# Fitting a nanobody to a strand and helices of glycine cleavage H protein

The site on glycine cleavage system H protein, a lipoate-binding protein from Lactobacillaceae, posed a mixed chemical problem. A binder had to pair with the backbone of a strand bearing acidic side chains while covering tyrosine and leucine on nearby helices. All structures and binding effects described here were computed, not measured.

Target sequence: MATTYFWQDELAAGQIRLGLTQEAQETLGKIKYVDLPTIGASLTTGKPFLSVEAEKAVLDLEAPLAGTIVDVHQELSDKPALLDETDHNQNWVVTVSTK

Starting nanobody: DVQLVESGGGLVQAGGSLRLSCAASGFTLSDRDMYWGRQAPGKGREWVSGIFGSGFIRAYASSVKGRFTISRDNAKNTLYLQMNNLKPEDTALYYCVKPRDESVNIFEVLNTNSYWGQGTQVTVSS

Numbering runs sequentially along each chain, not by an antibody scheme, and residues are the binder's unless assigned to the target.

At the start, Phe56 and Arg58 in CDR2 and framework Tyr60 made backbone hydrogen bonds with target Glu62, Asp60 and Val58, respectively. Phe52 and Ile57 covered target Tyr5 and Leu28, Asp33 hydrogen-bonded to that tyrosine, and Ile106 paired with the backbone of target Thr27.

## 1. Arg58Lys

Arg58Lys in CDR2 was computed to be unfavorable, so the starting design stood. Arginine had supplied a backbone hydrogen bond to target Asp60 and a salt bridge to target Glu62. Lysine kept the charge, but the candidate could not be placed reliably, leaving the loss unexplained.

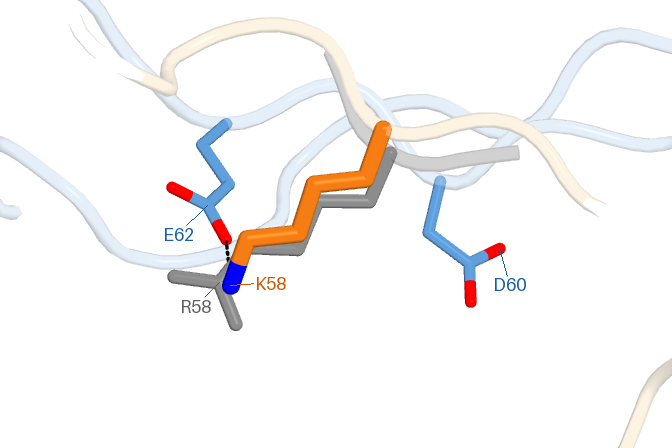
Arg58Lys is shown with the old side chain gray, the new one orange, and target Asp60 and Glu62 blue. Only one of the repeated predictions is pictured each time, with dashes for its possible hydrogen bonds; the text follows the consensus of the predictions, so the two can differ.

## 2. Asn105Leu

The CDR3 replacement Asn105Leu was computed to be unfavorable and was dropped. Asparagine had lightly brushed target residues Glu26 through Gly29, and with leucine the binding geometry became uncertain. A larger nonpolar side chain may have suited this partly polar edge poorly.

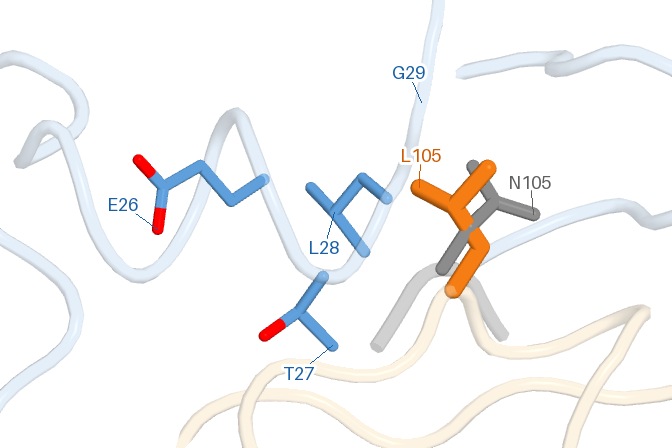
Asn105Leu is shown beside target Glu26, Thr27, Leu28 and Gly29.

## 3. Ser103Phe

Ser103Phe in CDR3 was computed to be favorable and gave the best design so far. Serine had only grazed target Glu26, whereas phenylalanine lay against target Thr4, Tyr5 and Glu23. The ring probably buried helical surface beyond serine's reach. Elsewhere, Phe56 gained contact with target Gly46, and Asp31 left target Ala2.

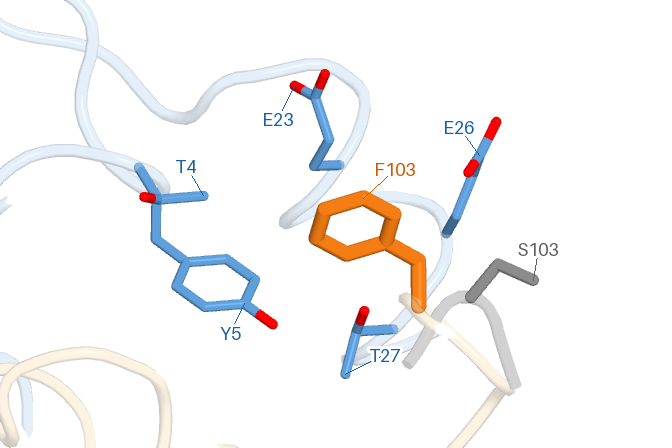
Ser103Phe is shown with target Thr4, Tyr5, Glu23 and Glu26.

## 4. Phe52Glu and Ser54Phe

Together, Phe52Glu and Ser54Phe in CDR2 were computed to be strongly unfavorable and were discarded. Phe52 had covered target Tyr5, Thr27 and Leu28, while Ser54 had no lasting contact. No dependable arrangement emerged for the candidate. Placing a carboxylate on that largely nonpolar patch was a plausible cost, though inseparable from the added bulk at 54.

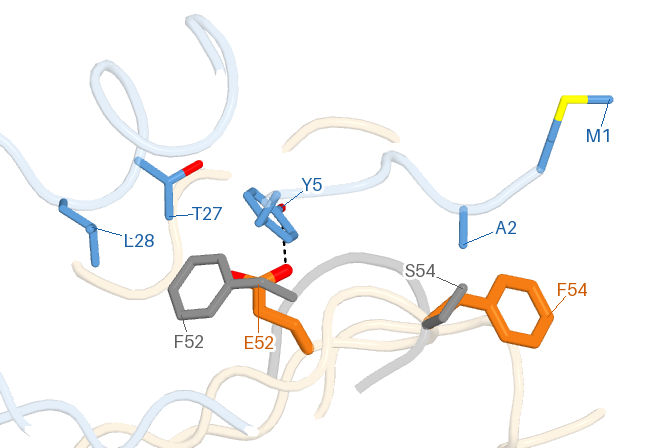
Phe52Glu and Ser54Phe are shown near target Met1, Ala2, Tyr5, Thr27 and Leu28.

## 5. Phe107Gly

The candidate with Phe107Gly in CDR3 was computed to be favorable and was carried forward. The ring had rested on target Glu55, Lys56 and Ala57; glycine only skimmed the lysine. However, Asn105 gained a hydrogen bond to the backbone of target Glu26, and Ile106 met target Lys56. A smaller, more flexible residue may have let the loop settle.

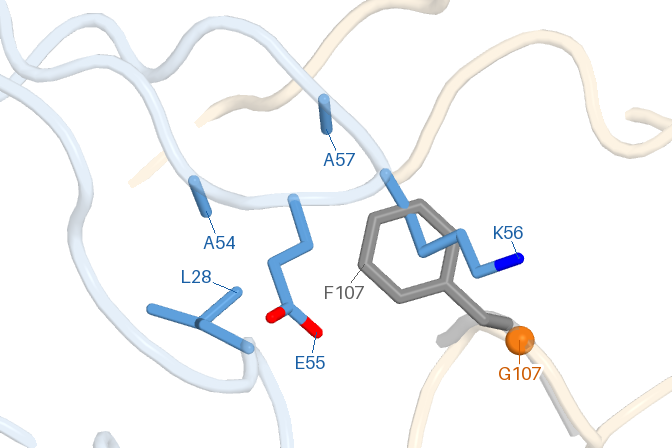
Phe107Gly is shown with target Glu55, Lys56 and Ala57.

## 6. Arg58Lys

Made alongside Phe103 and Gly107, Arg58Lys was computed to be favorable and was kept. Lysine preserved the backbone bond to target Asp60 and the salt bridge to target Glu62. It also packed against that glutamate, which arginine no longer did. The reversal from candidate 1 suggested that its value depended on the surrounding design.

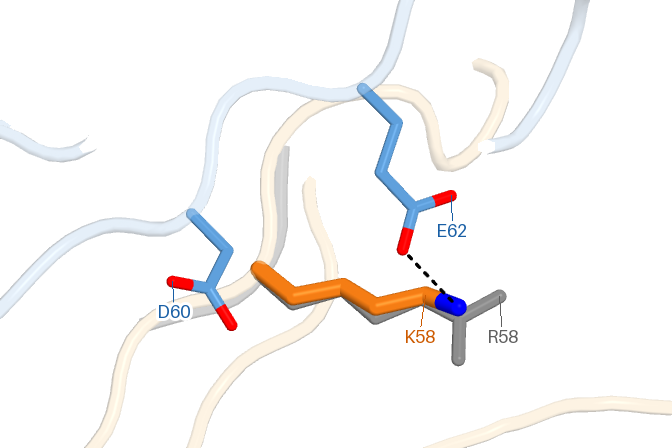
Arg58Lys is shown beside target Asp60 and Glu62.

## 7. Gly55Leu

Gly55Leu in CDR2 was computed to be strongly unfavorable, and glycine stayed. Both residues made only glancing contact with target Glu62. Neighboring Phe56 lost target Thr3 and Gly46, while Phe103 traded target Thr4 for Thr3. Leucine may have distorted a loop that relied on glycine's backbone freedom.

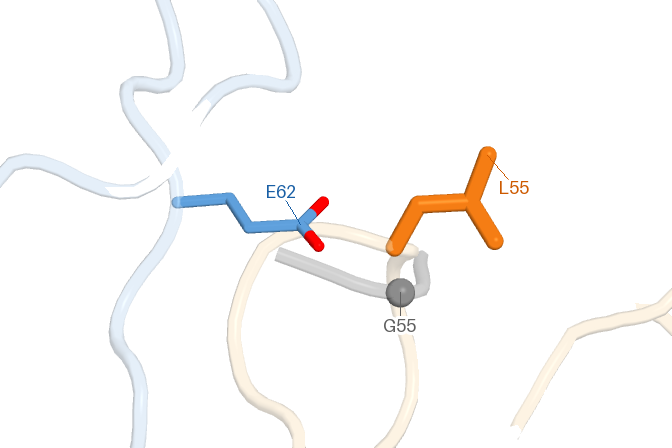
Gly55Leu is shown near target Glu62.

## 8. Phe103Val

Phe103Val in CDR3 was computed to be strongly unfavorable and was set aside. Phenylalanine had spanned target Thr4, Tyr5, Glu23 and Glu26, of which valine held only Glu23. Asp33 also lost its packing against target Tyr5. As with serine, a short side chain seemed unable to cover this surface.

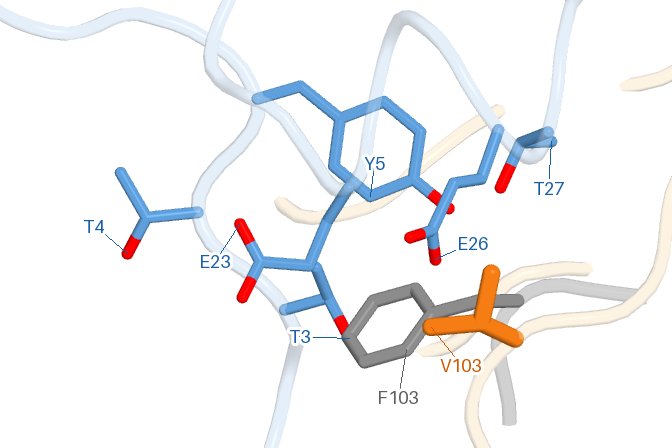
Phe103Val is shown with target Thr4, Tyr5, Glu23 and Glu26.

## 9. Ser54Gly and Asn105Pro

Pairing Ser54Gly in CDR2 with Asn105Pro in CDR3 was computed to be neutral, leaving the best design so far unchanged. Glycine gave up a faint contact with target Thr3, and proline lost the hydrogen bond to target Glu26. Ile106 shifted from target Lys56 to Leu28. These changes may have been minor or may have offset each other.

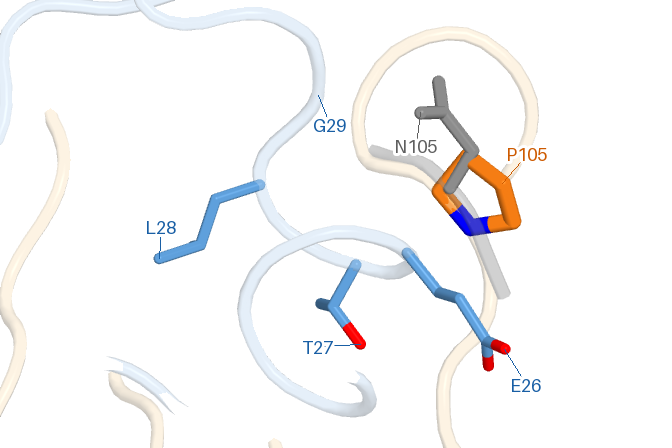
Asn105Pro is shown beside target residues Glu26 through Gly29.

## 10. Phe52Leu, Gly55Ser and Ile106Val

The combination of Phe52Leu, Gly55Ser and Ile106Val was computed to be unfavorable and was not retained. Leu52 still covered target Tyr5, Thr27 and Leu28, and Ser55 remained marginal to target Glu62. Val106 kept the backbone bond to target Thr27 but leaned on that residue instead of target Lys56. Such similar contacts revealed no clear cause.

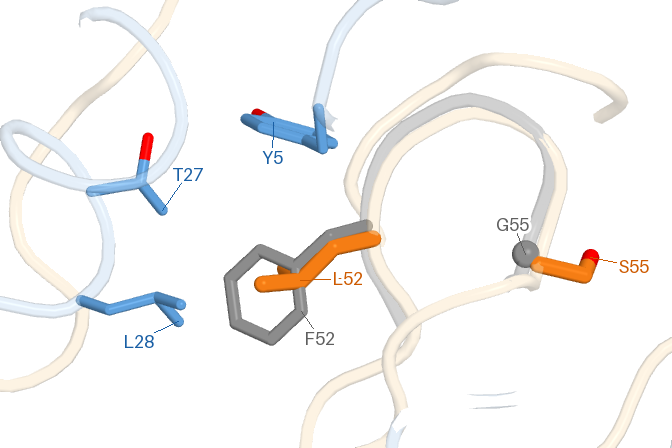
Phe52Leu and Gly55Ser are shown with target Tyr5, Thr27 and Leu28.

## 11. Phe52Val, Ser54Asn and Ile106Leu

With Phe52Val, Ser54Asn and Ile106Leu, the candidate was computed to be strongly unfavorable and was dropped. Val52 held target Thr27 but lost target Tyr5 and Leu28, while Asn54 merely brushed target Met1 and Tyr5. Leu106 moved to target Leu59 and lost the backbone bond to target Thr27. The hydrogen bond from Asp33 to target Tyr5 also vanished. A looser hold on the helices probably explained the result, although no single replacement could be blamed.

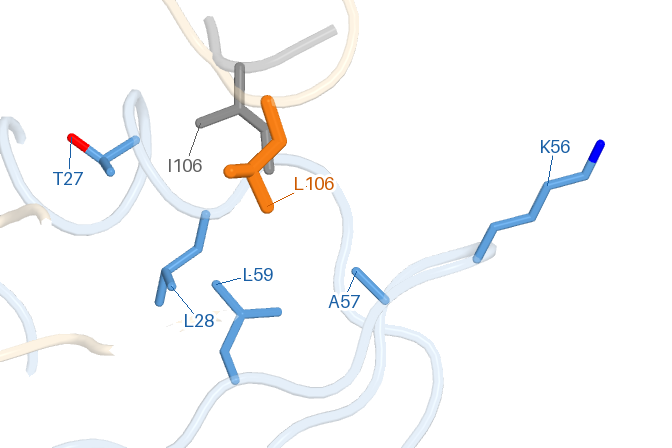
Ile106Leu is shown among target Thr27, Leu28, Lys56 and Leu59.

## 12. Phe52Leu and Asn105Pro

Phe52Leu with Asn105Pro was computed to be favorable, and both entered the best design so far. Leu52 retained target Tyr5 and Thr27 but released target Leu28, which Ile106 picked up on leaving target Lys56. Proline again gave up the hydrogen bond to target Glu26. The loops may have shared the nonpolar patch better, but neither replacement was tested alone.

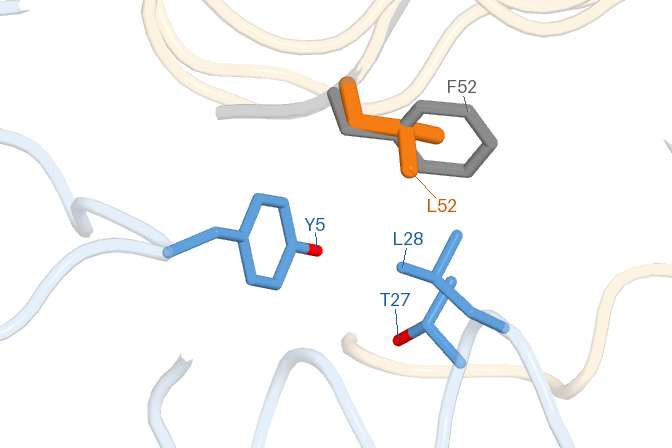
Phe52Leu is shown against target Tyr5, Thr27 and Leu28.

## 13. Asp33Glu, Leu52Tyr and Gly53Ser

Asp33Glu in CDR1, combined with Leu52Tyr and Gly53Ser in CDR2, was computed to be strongly unfavorable; none was kept. The longer Glu33 lost the hydrogen bond to target Tyr5, and Tyr52 made no stable contact. Ser53 pressed against target Tyr5, while Phe103 lost it. Enlarging all three residues may have crowded that tyrosine.

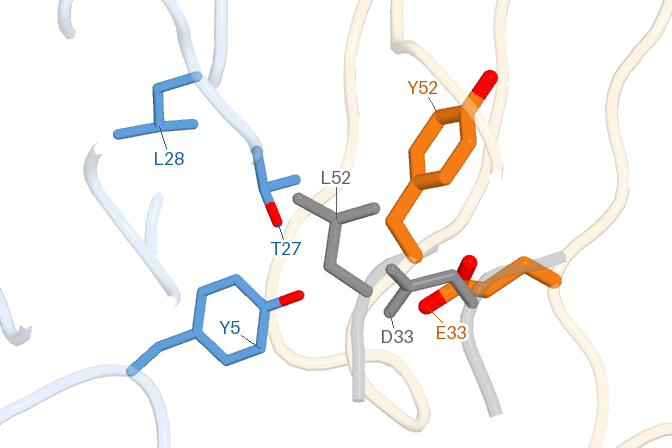
Leu52Tyr and Asp33Glu are shown around target Tyr5, Thr27 and Leu28.

## 14. Ser54Gly, Asp101Arg and Asn111Ser

As a group, Ser54Gly, Asp101Arg and Asn111Ser were computed to be favorable and were carried forward. Position 54 exchanged a faint touch on target Thr3 for one on target Met1. In CDR3, Arg101 just reached target Glu26, unlike aspartate, and position 111 stayed off the interface. Leu52 lost target Thr27, and Phe56 lost target Phe6. The contacts did not explain the gain, though a more positive loop may have suited the acidic surface.

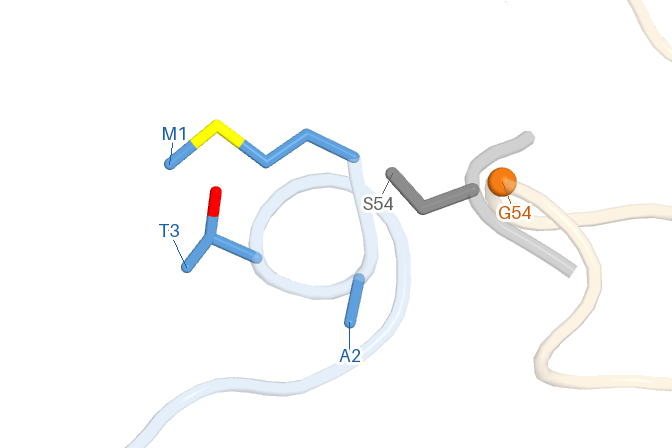
Ser54Gly is shown near target Met1, Ala2 and Thr3.

## 15. Phe56Leu

Phe56Leu in CDR2 was computed to be neutral, so phenylalanine remained. Leucine kept the backbone bond to target Glu62 and the packing against target Glu62 and Pro64. It exchanged target Ala2, Gly46 and Ala63 for target Phe6. An aromatic ring therefore appeared dispensable here.

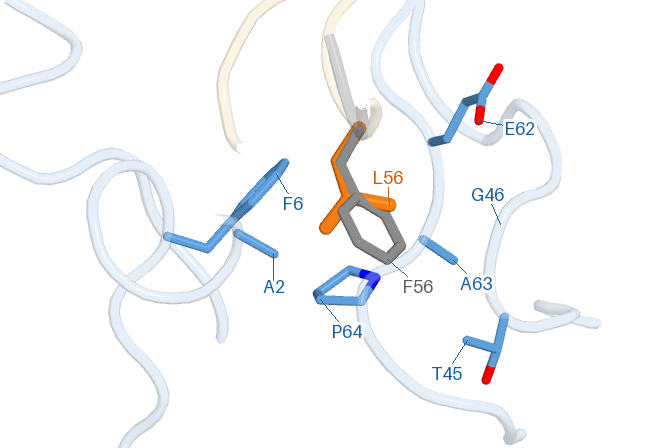
Phe56Leu is shown with target Phe6, Gly46, Glu62 and Pro64.

## 16. Leu52Val, Gly53Ile and Gly55Tyr

The CDR2 replacements Leu52Val, Gly53Ile and Gly55Tyr were computed to be strongly unfavorable and were discarded. Leu52 had rested on target Tyr5, with both glycines at the fringe of the interface. The candidate had no trustworthy placement. Bulk at the glycines may have disrupted the loop, consistent with Gly55Leu, but shortening position 52 could also have contributed.

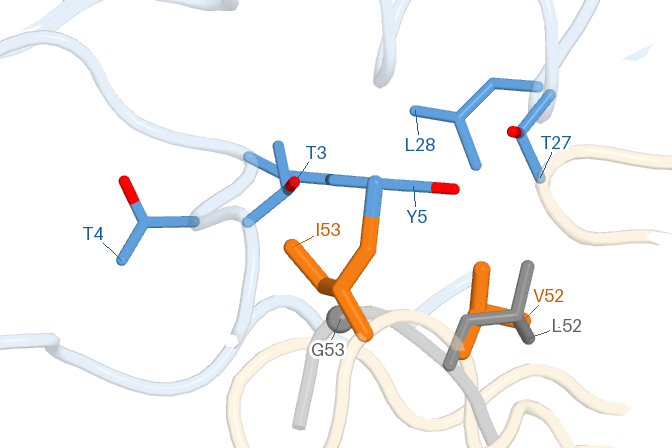
Gly53Ile and Leu52Val are shown near target Thr3, Thr4, Tyr5, Thr27 and Leu28.

## 17. Arg100Ala

Arg100Ala in CDR3 was computed to make essentially no difference and was not adopted. Neither residue engaged the target consistently, which probably explained the tolerance.

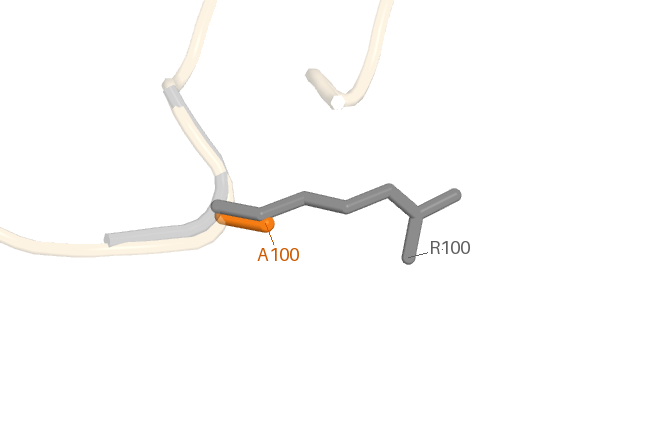
Arg100Ala is shown with no target residue close enough to draw.

## The resulting design

Candidate 14 was the best overall, with predicted binding far more favorable than that of the start. It carried Phe52Leu, Ser54Gly, Arg58Lys, Asp101Arg, Ser103Phe, Asn105Pro, Phe107Gly and Asn111Ser.

Final sequence: DVQLVESGGGLVQAGGSLRLSCAASGFTLSDRDMYWGRQAPGKGREWVSGILGGGFIKAYASSVKGRFTISRDNAKNTLYLQMNNLKPEDTALYYCVKPRREFVPIGEVLSTNSYWGQGTQVTVSS

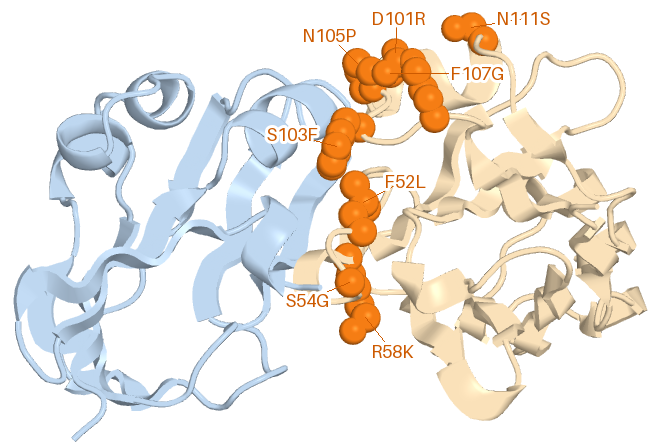
The final complex is shown with the target pale blue, the binder pale orange, and side chains that differ from the start as orange spheres.

## What this target wanted from a binder

Along the target strand, the predictions favored designs with backbone pairing through positions 56, 58 and 60, and phenylalanine or leucine at 56. Lys58 and Lys65 complemented target Glu62 and Asp60, although lysine's advantage over arginine at 58 depended on context.

Around target Tyr5, they favored a large ring at 103, together with hydrogen-bonding Asp33, nonpolar Ile57, and leucine or phenylalanine at 52. Ile106 linked the backbone of target Thr27 with packing on target Leu28, and glycine was preferred to phenylalanine at 107.

The clearest things to avoid were leucine at 55 and a small residue at 103, followed by leucine at 105. Combinations that crowded target Tyr5, put glutamate or valine at 52, or replaced Ile106 were also predicted to bind less well, though their individual replacements were not isolated.